# Reviewing a minibinder for a Streptomycetaceae PH domain-containing protein

The target was a PH domain-containing protein from Streptomycetaceae, possibly just one domain of it. Its site lay across several strands and their adjoining loops, a surface mixing valine, isoleucine and threonine with charged residues.

Target sequence: MKSRQEALDWAEQLTAHLSQVAGIQINDEPAQQVFTSCVGRNGESATDGRFTLDFAVHSNVPNAGHNEVVRKVREVLTNEGLKITDYQEAPPTKATAILTARHPNSQYVVDVSSTAGDDRMVLGITTPCLMPPSGSPSSAPTATS

Starting 63-residue minibinder: QEIEVKNIIVESEEEADRKAKEIAKELKKDFGVKIIKYKDIYSGRFIFKVGNYVFIYFIPNQN

Predicted structure:
């Protein structure tokens, strides 16, 4: 159970941890933050404020360093108990490094990858559907008038 | 219910759109969900969300 702000704070802390472990710095580009309401089987939107968060930050990493980053993050996340669900190292000619891992209990997903831009990597977090605390119902979009 | 995140390398945005539509067709039968698409302009990634799946497509640099 997390509020939207608690989810953002948690994602910032987790990506900062990943950057420190991998020996890279999060750059000045704005974090991507996308909240999506949870949706039921028949397309009905949740009315209780349940949401998912996709959070991404970026790091300036020379393309030649991408494989060291994904190796290090894989090692650390494995030691922390996450399941590696996808792993690919980049050949010398293309920046195609990919790591995806899932936490077995809380089910959040970490992704670390090369990007389309030269000398850049993404540190991404995706949450499962989260229930906000019942004390925060005012995140409903709106009662106008 | 597990979140599935997949990173998929494509050669063009058109390829990403085609692949995402194919997957969304199959998942839509199972989930009854809307498709959410957005871009991360700093990474050049195209993100498609369908239910508990997150498909991340990117075009690697060629060298």
């Amino acid at each position: 159970m997390k509020s939207r702000q608690e989810a953002l704070d948690w994602a910032e802390q987790l990506t900062a941890h990943l950057s420190q472990v991998a020996g890279i710095q999060i750059n000045d580009e704005p974090a991507q933050q996308v909240f999506t309401s949870c949706v039921g089987r028949n397309g009905e939107s949740a009315t209780d404020g349940r949401f998912t968060l996709d959070f991404a930050v970026h790091s300036n990493v020379p393309n030649a360093g991408h494989n060291e980053v994904v190796r290090k993050v894989r090692e650390v996340l494995t030691n922390e108990g996450l399941k590696i669900t996808d792993y690919q190292e980049a050949p010398p000619t293309k920046a195609t490094a990919i790591l995806t891992a899932r936490h077995p209990n809380s089910q959040y997903v970490v992704d670390v990858s090369s990007t389309a831009g030269d000398d850049r990597m993404v540190l991404g977090i995706t949450t499962p559907c989260l229930m906000p605390p019942s004390g925060s119902p005012s995140s409903a979009p709106t009662a106008t008038s | 219910q597990e979140i599935e995140v997949k990173n998929i390398i494509v050669e063009s945005e058109e390829e990403a759109d085609r692949k995402a539509k194919e997957i969304a067709k199959e998942l839509k039968k199972d989930f009854g969900v809307k498709i959410i698409k957005y871009k991360d302009i700093y990474s050049g990634r195209f993100i498609f969300k369908v239910g508990n799946y997150v498909f991340i497509y990117f075009i690697p640099n060629q060298n």

All structures and binding outcomes here were computed from a predicted interface, not measured. Each mutant was made from the best design so far, called the parent. Changed residues always belong to the binder, and target residues are labelled as such.

## Y38→I + K49→R

Y38 lay against target Q32 and V34 and hydrogen-bonded to target D54. K49 formed a salt bridge with that aspartate and hydrogen-bonded to target T36 and T52. The changes left a much weaker predicted binder. R49 kept the bridge and reached the backbone of target T127, but both residues' original hydrogen bonds vanished, suggesting that this polar cluster needed precise geometry as well as charge.

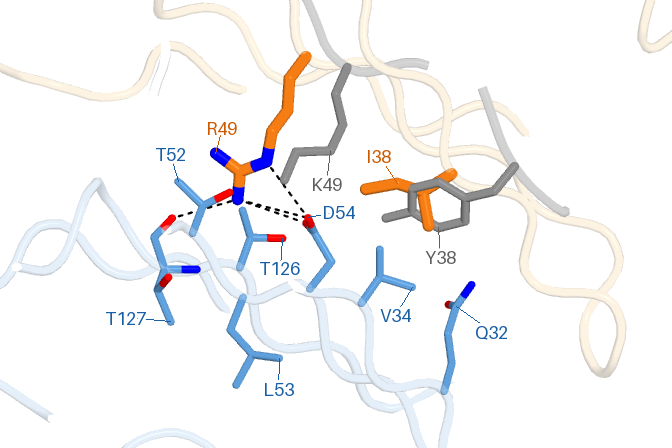
Y38→I + K49→R near target Q32, V34, T52 and D54, with old side chains gray, new ones orange and target residues blue. Throughout, dashed lines are the polar contacts of just the one model drawn; the description keeps to bonds found in a majority of the models.

## E2→G + F31→L

Loop residue E2 formed a salt bridge with target R102, while F31 only brushed target R41 and N42. With these changes, predicted binding was essentially unchanged, and the parent stayed. G2 and L31 merely grazed the target, so the bridge appeared dispensable.

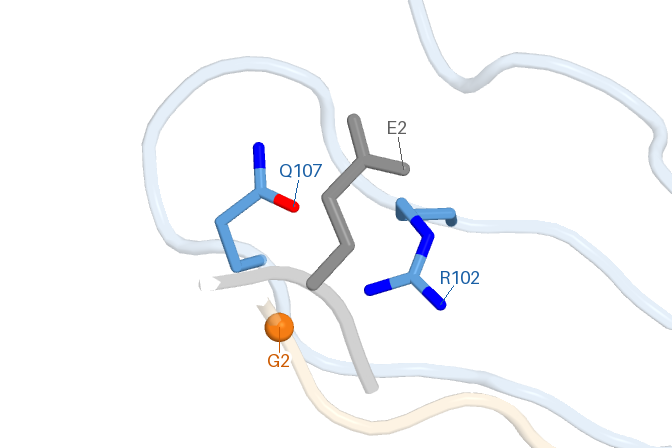
E2→G beside target R102 and Q107.

## V5→S + F31→K + Y38→G + F58→R

In the binder's strands, V5 rested on target V109 and T126, Y38 on target Q32, V34 and D54, and F58 on target I98, S114 and T115. F31 was peripheral. The modelled mutant bound far less favorably than the parent and had no reliable placement. Stripping nonpolar surface from several strands at once was a likely cause.

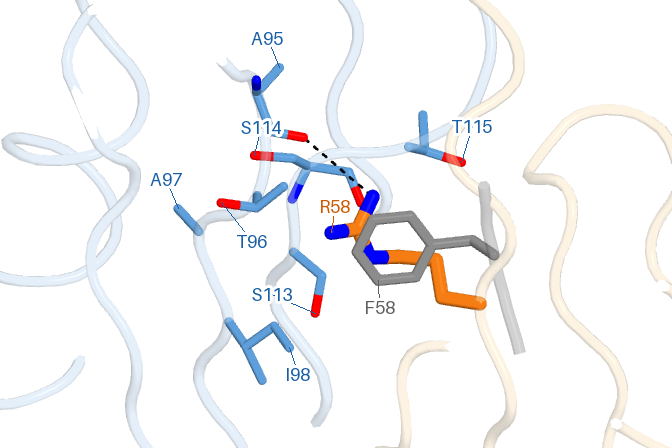
F58→R near target I98, S114 and T115.

## I36→Q + F58→R + P60→K + Q62→N

I36 touched target T36, F58 the patch around target I98, and P60 target T96, while Q62 skimmed target K94. The combination left a far weaker binder in the prediction. R58 still met target I98 and bonded to the backbone of target S114, but Q36 and K60 largely disengaged. The unchanged Y38 and K39 also lost hydrogen bonds, suggesting a wider shift.

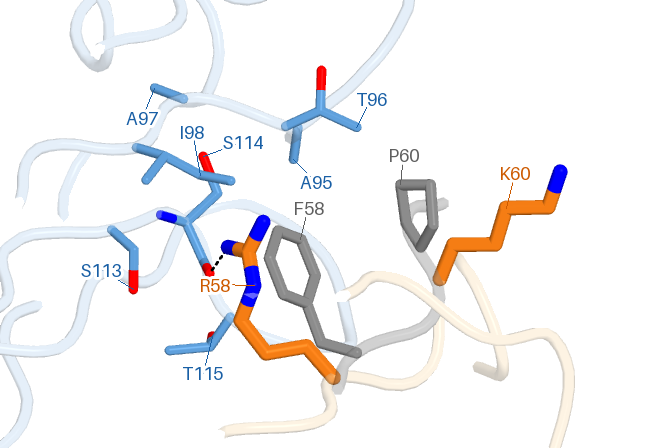
F58→R + P60→K near target T96, I98 and S114.

## V5→A + N7→S + I36→T + N61→W

V5 contacted target V109 and T126, and I36 target T36. N7 touched target I98 and hydrogen-bonded to target T100, while N61 bonded to target D118. When these changes entered the parent, predicted binding weakened sharply and no dependable pose emerged. Either the shortened strand residues or the bulky tryptophan could have been responsible.

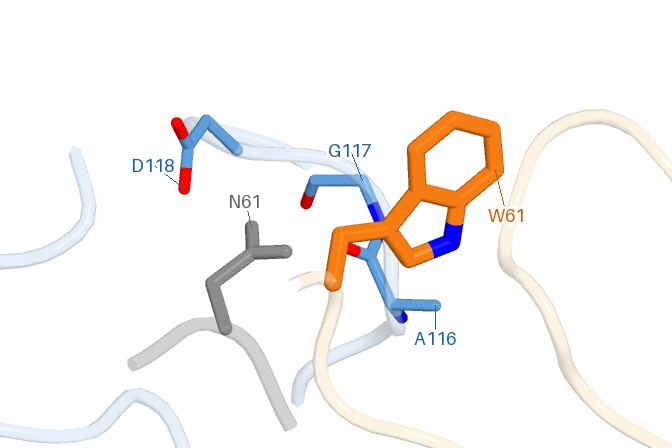
N61→W laid onto the parent's pose, near target A116, G117 and D118.

## S43→I + N61→I

Loop residue S43 sat against target T115, its backbone hydrogen-bonded to that of target A116, and N61 bonded to target D118. The computed mutant bound much less favorably, without a trustworthy pose. Branched, nonpolar side chains may have fitted poorly against this polar target loop.

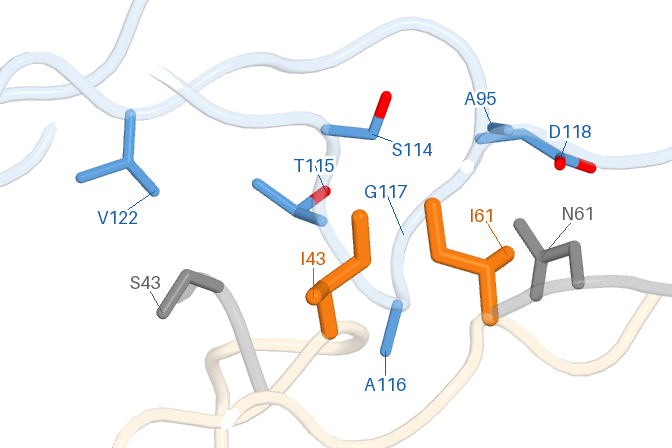
S43→I + N61→I overlaid on the parent's pose, beside target T115, A116 and D118.

## Y42→E + R45→N

Y42 lay on target E29, P30 and H58, and R45 paired with target D111 while touching target V122. The changes left a much poorer predicted binder whose position was uncertain. Glutamate plausibly repelled target E29, and asparagine could not replace the salt bridge, but the effects were not separated.

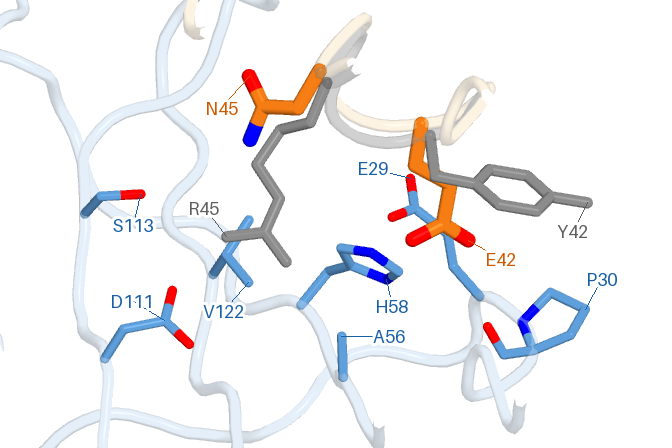
Y42→E + R45→N laid onto the parent's pose, near target E29, P30, H58 and D111.

## S43→R + Q62→N

S43 adjoined target T115 and A116, whereas Q62 hardly reached target K94. With both replaced, modelled binding was greatly weakened and no convincing complex formed. As with isoleucine, a larger residue at position 43 may have crowded the close approach of the backbones.

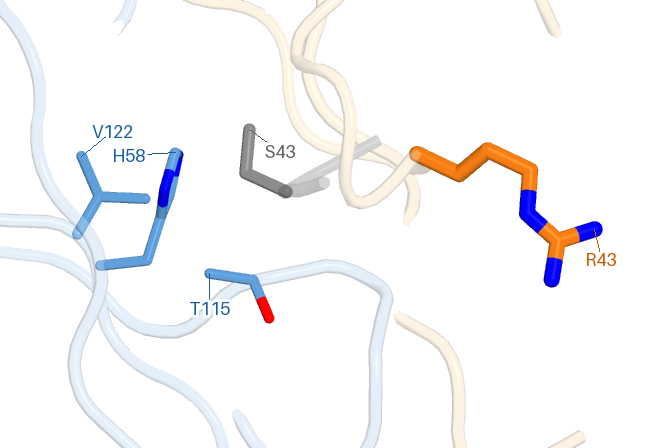
S43→R overlaid on the parent's pose, among target H58, T115 and V122.

## I9→N + Q62→N

I9, in the first strand, covered target T96 and I98, while Q62 sat at the fringe. In the model, this mutant bound far less favorably and could not be placed reliably. Lost hydrophobic contact at position 9 was the likelier cause, although Q62→N was never tested alone.

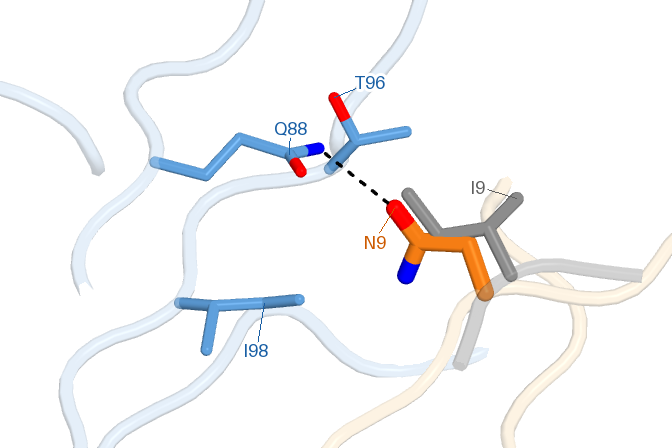
I9→N near target Q88, T96 and I98.

## D30→E + P60→F

D30 had no lasting target contact, and P60 leaned on target T96. The pair left a weaker predicted binder. E30 stayed unengaged, and F60 only grazed target A116. Contacts appeared around target V39, but N7 lost its bond to target T100 and F58 left target I98, as though the larger ring had displaced the binder.

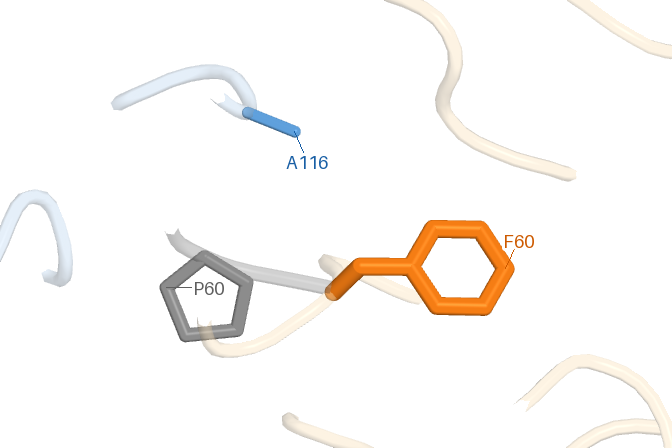
P60→F near target A116, with the parent laid onto the mutant's pose.

## E2→N + I3→L + S43→L + N61→L

E2 and the backbone of I3 engaged target R102, and I3 also touched target P128. S43 and N61 held the target loop spanning T115 to D118. Once these changes were introduced, predicted binding fell steeply, leaving no reliable pose. The resemblance to S43→I + N61→I pointed to those loop positions, without proving them responsible.

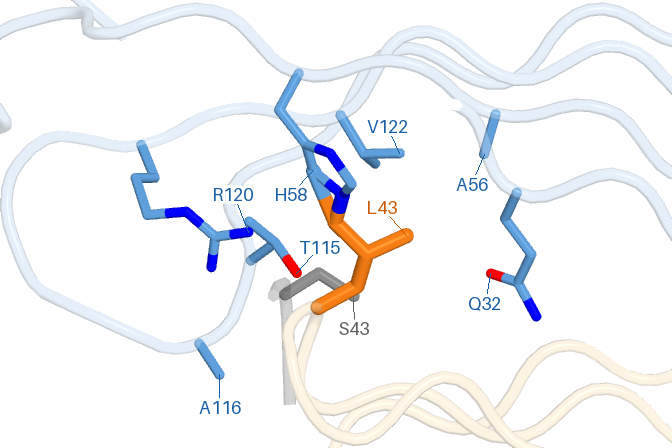
S43→L near target T115, A116 and V122.

## Y38→D + Y42→F

Y38 spanned target Q32, V34 and D54, and Y42 met target E29, P30 and H58. The modelled mutant bound less favorably than the parent. D38 hydrogen-bonded to target Q32 but lost target D54, possibly through charge repulsion and shorter reach. F42 left target H58, although its backbone bonded to target R120.

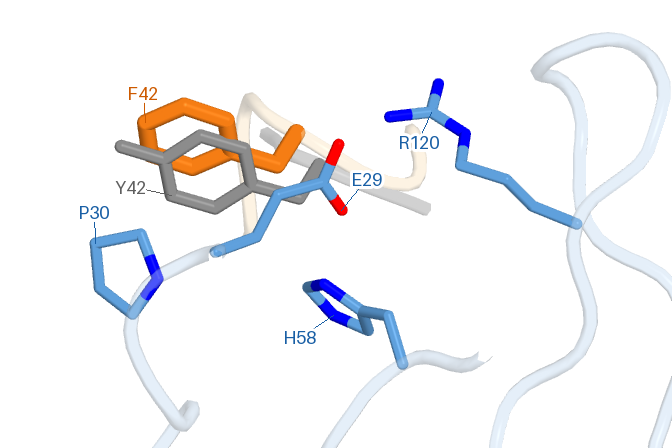
Y42→F among target E29, P30, H58 and R120.

## E2→M + F58→H

E2 paired with target R102, and F58, in the fourth strand, contacted target I98, S114 and T115. The changes left a stronger predicted binder, which became the parent. M2 lay along target R102 without a salt bridge, and binder H58 retained only target I98. These contacts did not explain the gain, and neither change was isolated.

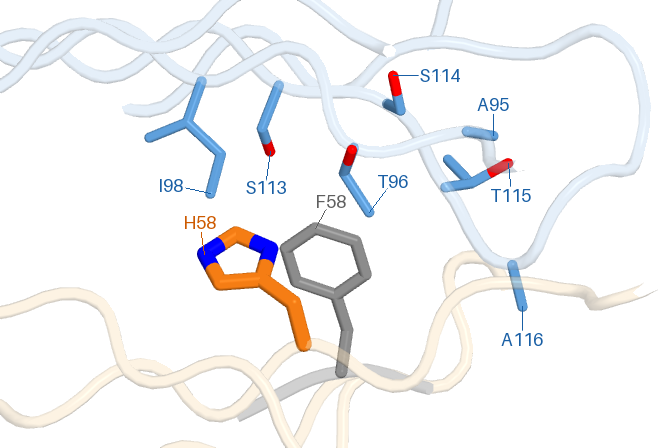
F58→H near target I98, S114 and T115.

## E4→F + K39→E

E4 formed a salt bridge with target R102, and the backbone of K39 bonded to target Q32. When both were changed, predicted binding weakened. F4 scarcely reached the arginine, while E39 preserved the backbone bond. The contacts gave no firm explanation, though the charge reversal at position 39 may have suited this acid-bearing surface poorly.

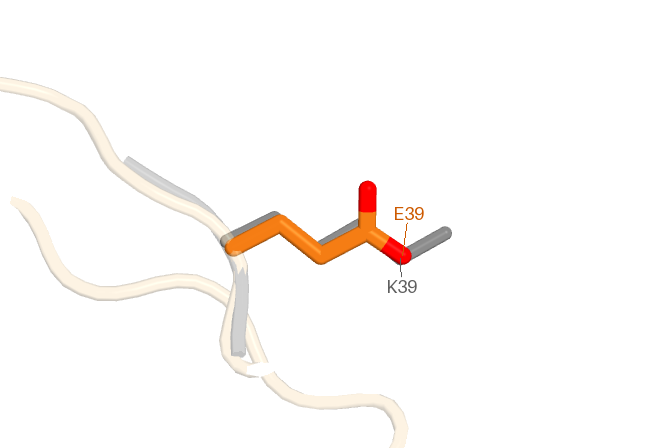
K39→E, with no target residue near enough to draw.

## E4→R + V54→K

E4 paired with target R102, while binder V54, in the fourth strand, barely reached target D54 and T126. In the computed complex, the mutant bound more favorably, and it became the parent. R4 made no steady contact, but K54 formed a salt bridge with target D54 and a hydrogen bond with target T126. Q1 also gained a backbone bond to target C129. The lysine's reach and charge probably outweighed the lost bridge, although it was not tested alone.

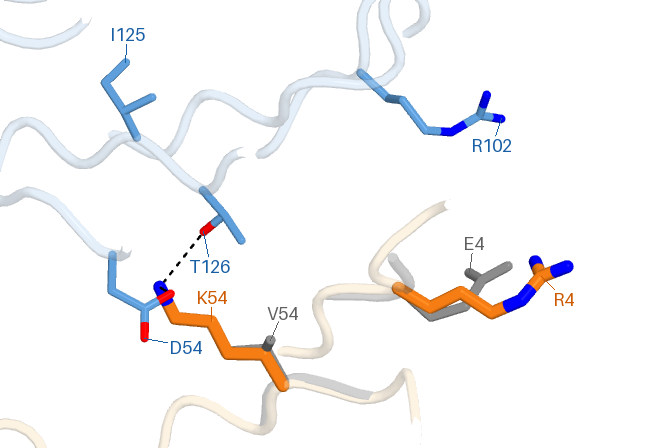
E4→R + V54→K near target D54, R102 and T126.

## I3→Q + I41→P + G44→P + P60→L

In this parent, I3 touched target T52 and T126, and loop residues I41 and G44 had no steady partners. P60 met target K94 and T96 and shared a backbone bond with target G117. The changes left a stronger predicted binder and were all carried forward. Q3 kept its neighbors and added a backbone bond to target R102, P44 settled on target T115, and P41 and L60 made only glancing contact. The prolines may have stiffened their loop, but no single change could be credited.

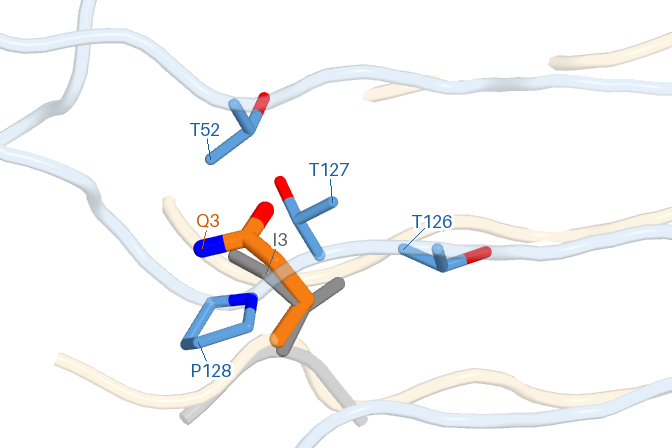
I3→Q near target T52, T126 and P128.

## M2→R + V33→T

M2 lay against target R102 and Q107, and V33 against target G43. With these changes, predicted binding stayed about the same, and the parent was kept. R2 held its contacts despite the like charge of target R102, while T33 disengaged. Both loop positions seemed fairly tolerant.

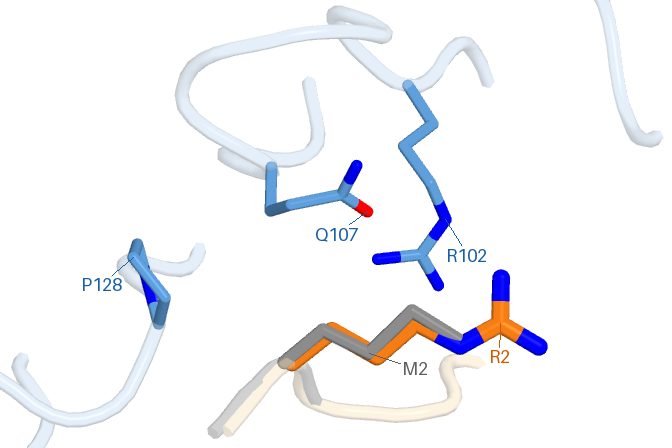
M2→R beside target R102, Q107 and P128.

## M2→N + Y38→A

M2 touched target R102 and Q107, while Y38 covered target Q32 and V34 and bonded to target D54. The modelled mutant bound less favorably than the parent. N2 hydrogen-bonded to target Q107, but A38 hardly reached the target. Since position 2 had tolerated varied residues, losing the tyrosine was the likelier cause.

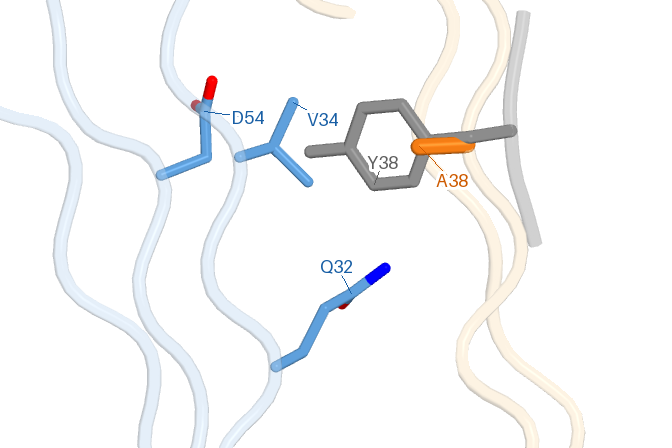
Y38→A near target Q32, V34 and D54.

## The resulting design

The best design carried E2→M + I3→Q + E4→R + I41→P + G44→P + V54→K + F58→H + P60→L. It was predicted to bind far better than the start, through a confidently modelled interface.

Final sequence: QMQRVKNIIVESEEEADRKAKEIAKELKKDFGVKIIKYKDPYSPRFIFKVGNYKFIYHILNQN

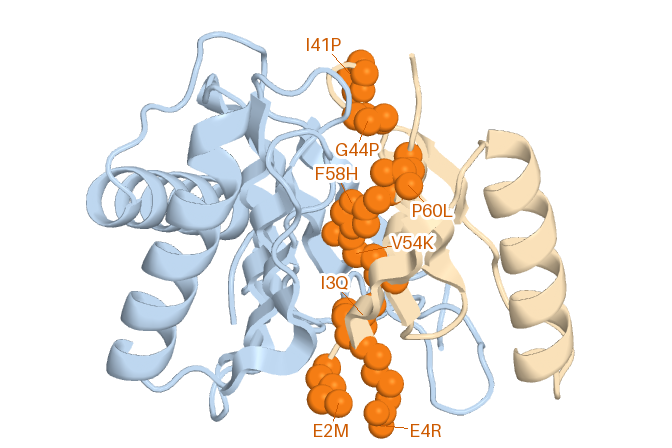
The final complex, with the target pale blue, the binder pale orange and side chains that differ from the start as orange spheres.

## What this target wants from a binder

The predictions favored a polar cluster around target D54, made of binder Y38, K49 and K54. Tyrosine offered both a ring for target Q32 and V34 and a hydroxyl for the aspartate, while the lysines supplied charge and hydrogen bonds to nearby threonines. Every mutant lacking Y38 fared worse, although each carried other changes.

They also favored nonpolar V5 and I9 over target V109 and I98, a hydrogen-bonding N7 at target T100, aromatic Y42 against target P30, and positive R45 opposite target D111. Histidine at position 58, glutamine at 3 and prolines at 41 and 44 belonged to favorable combinations. Salt bridges to target R102 appeared unnecessary.

The predictions argued against shrinking the strand contacts or making the nonpolar ones at 5 and 9 polar. They also disfavored large residues at 43, hydrophobic ones at 61, arginine at 58, and acids at 38, 39 or 42. All of these cautions were inferred from combined changes.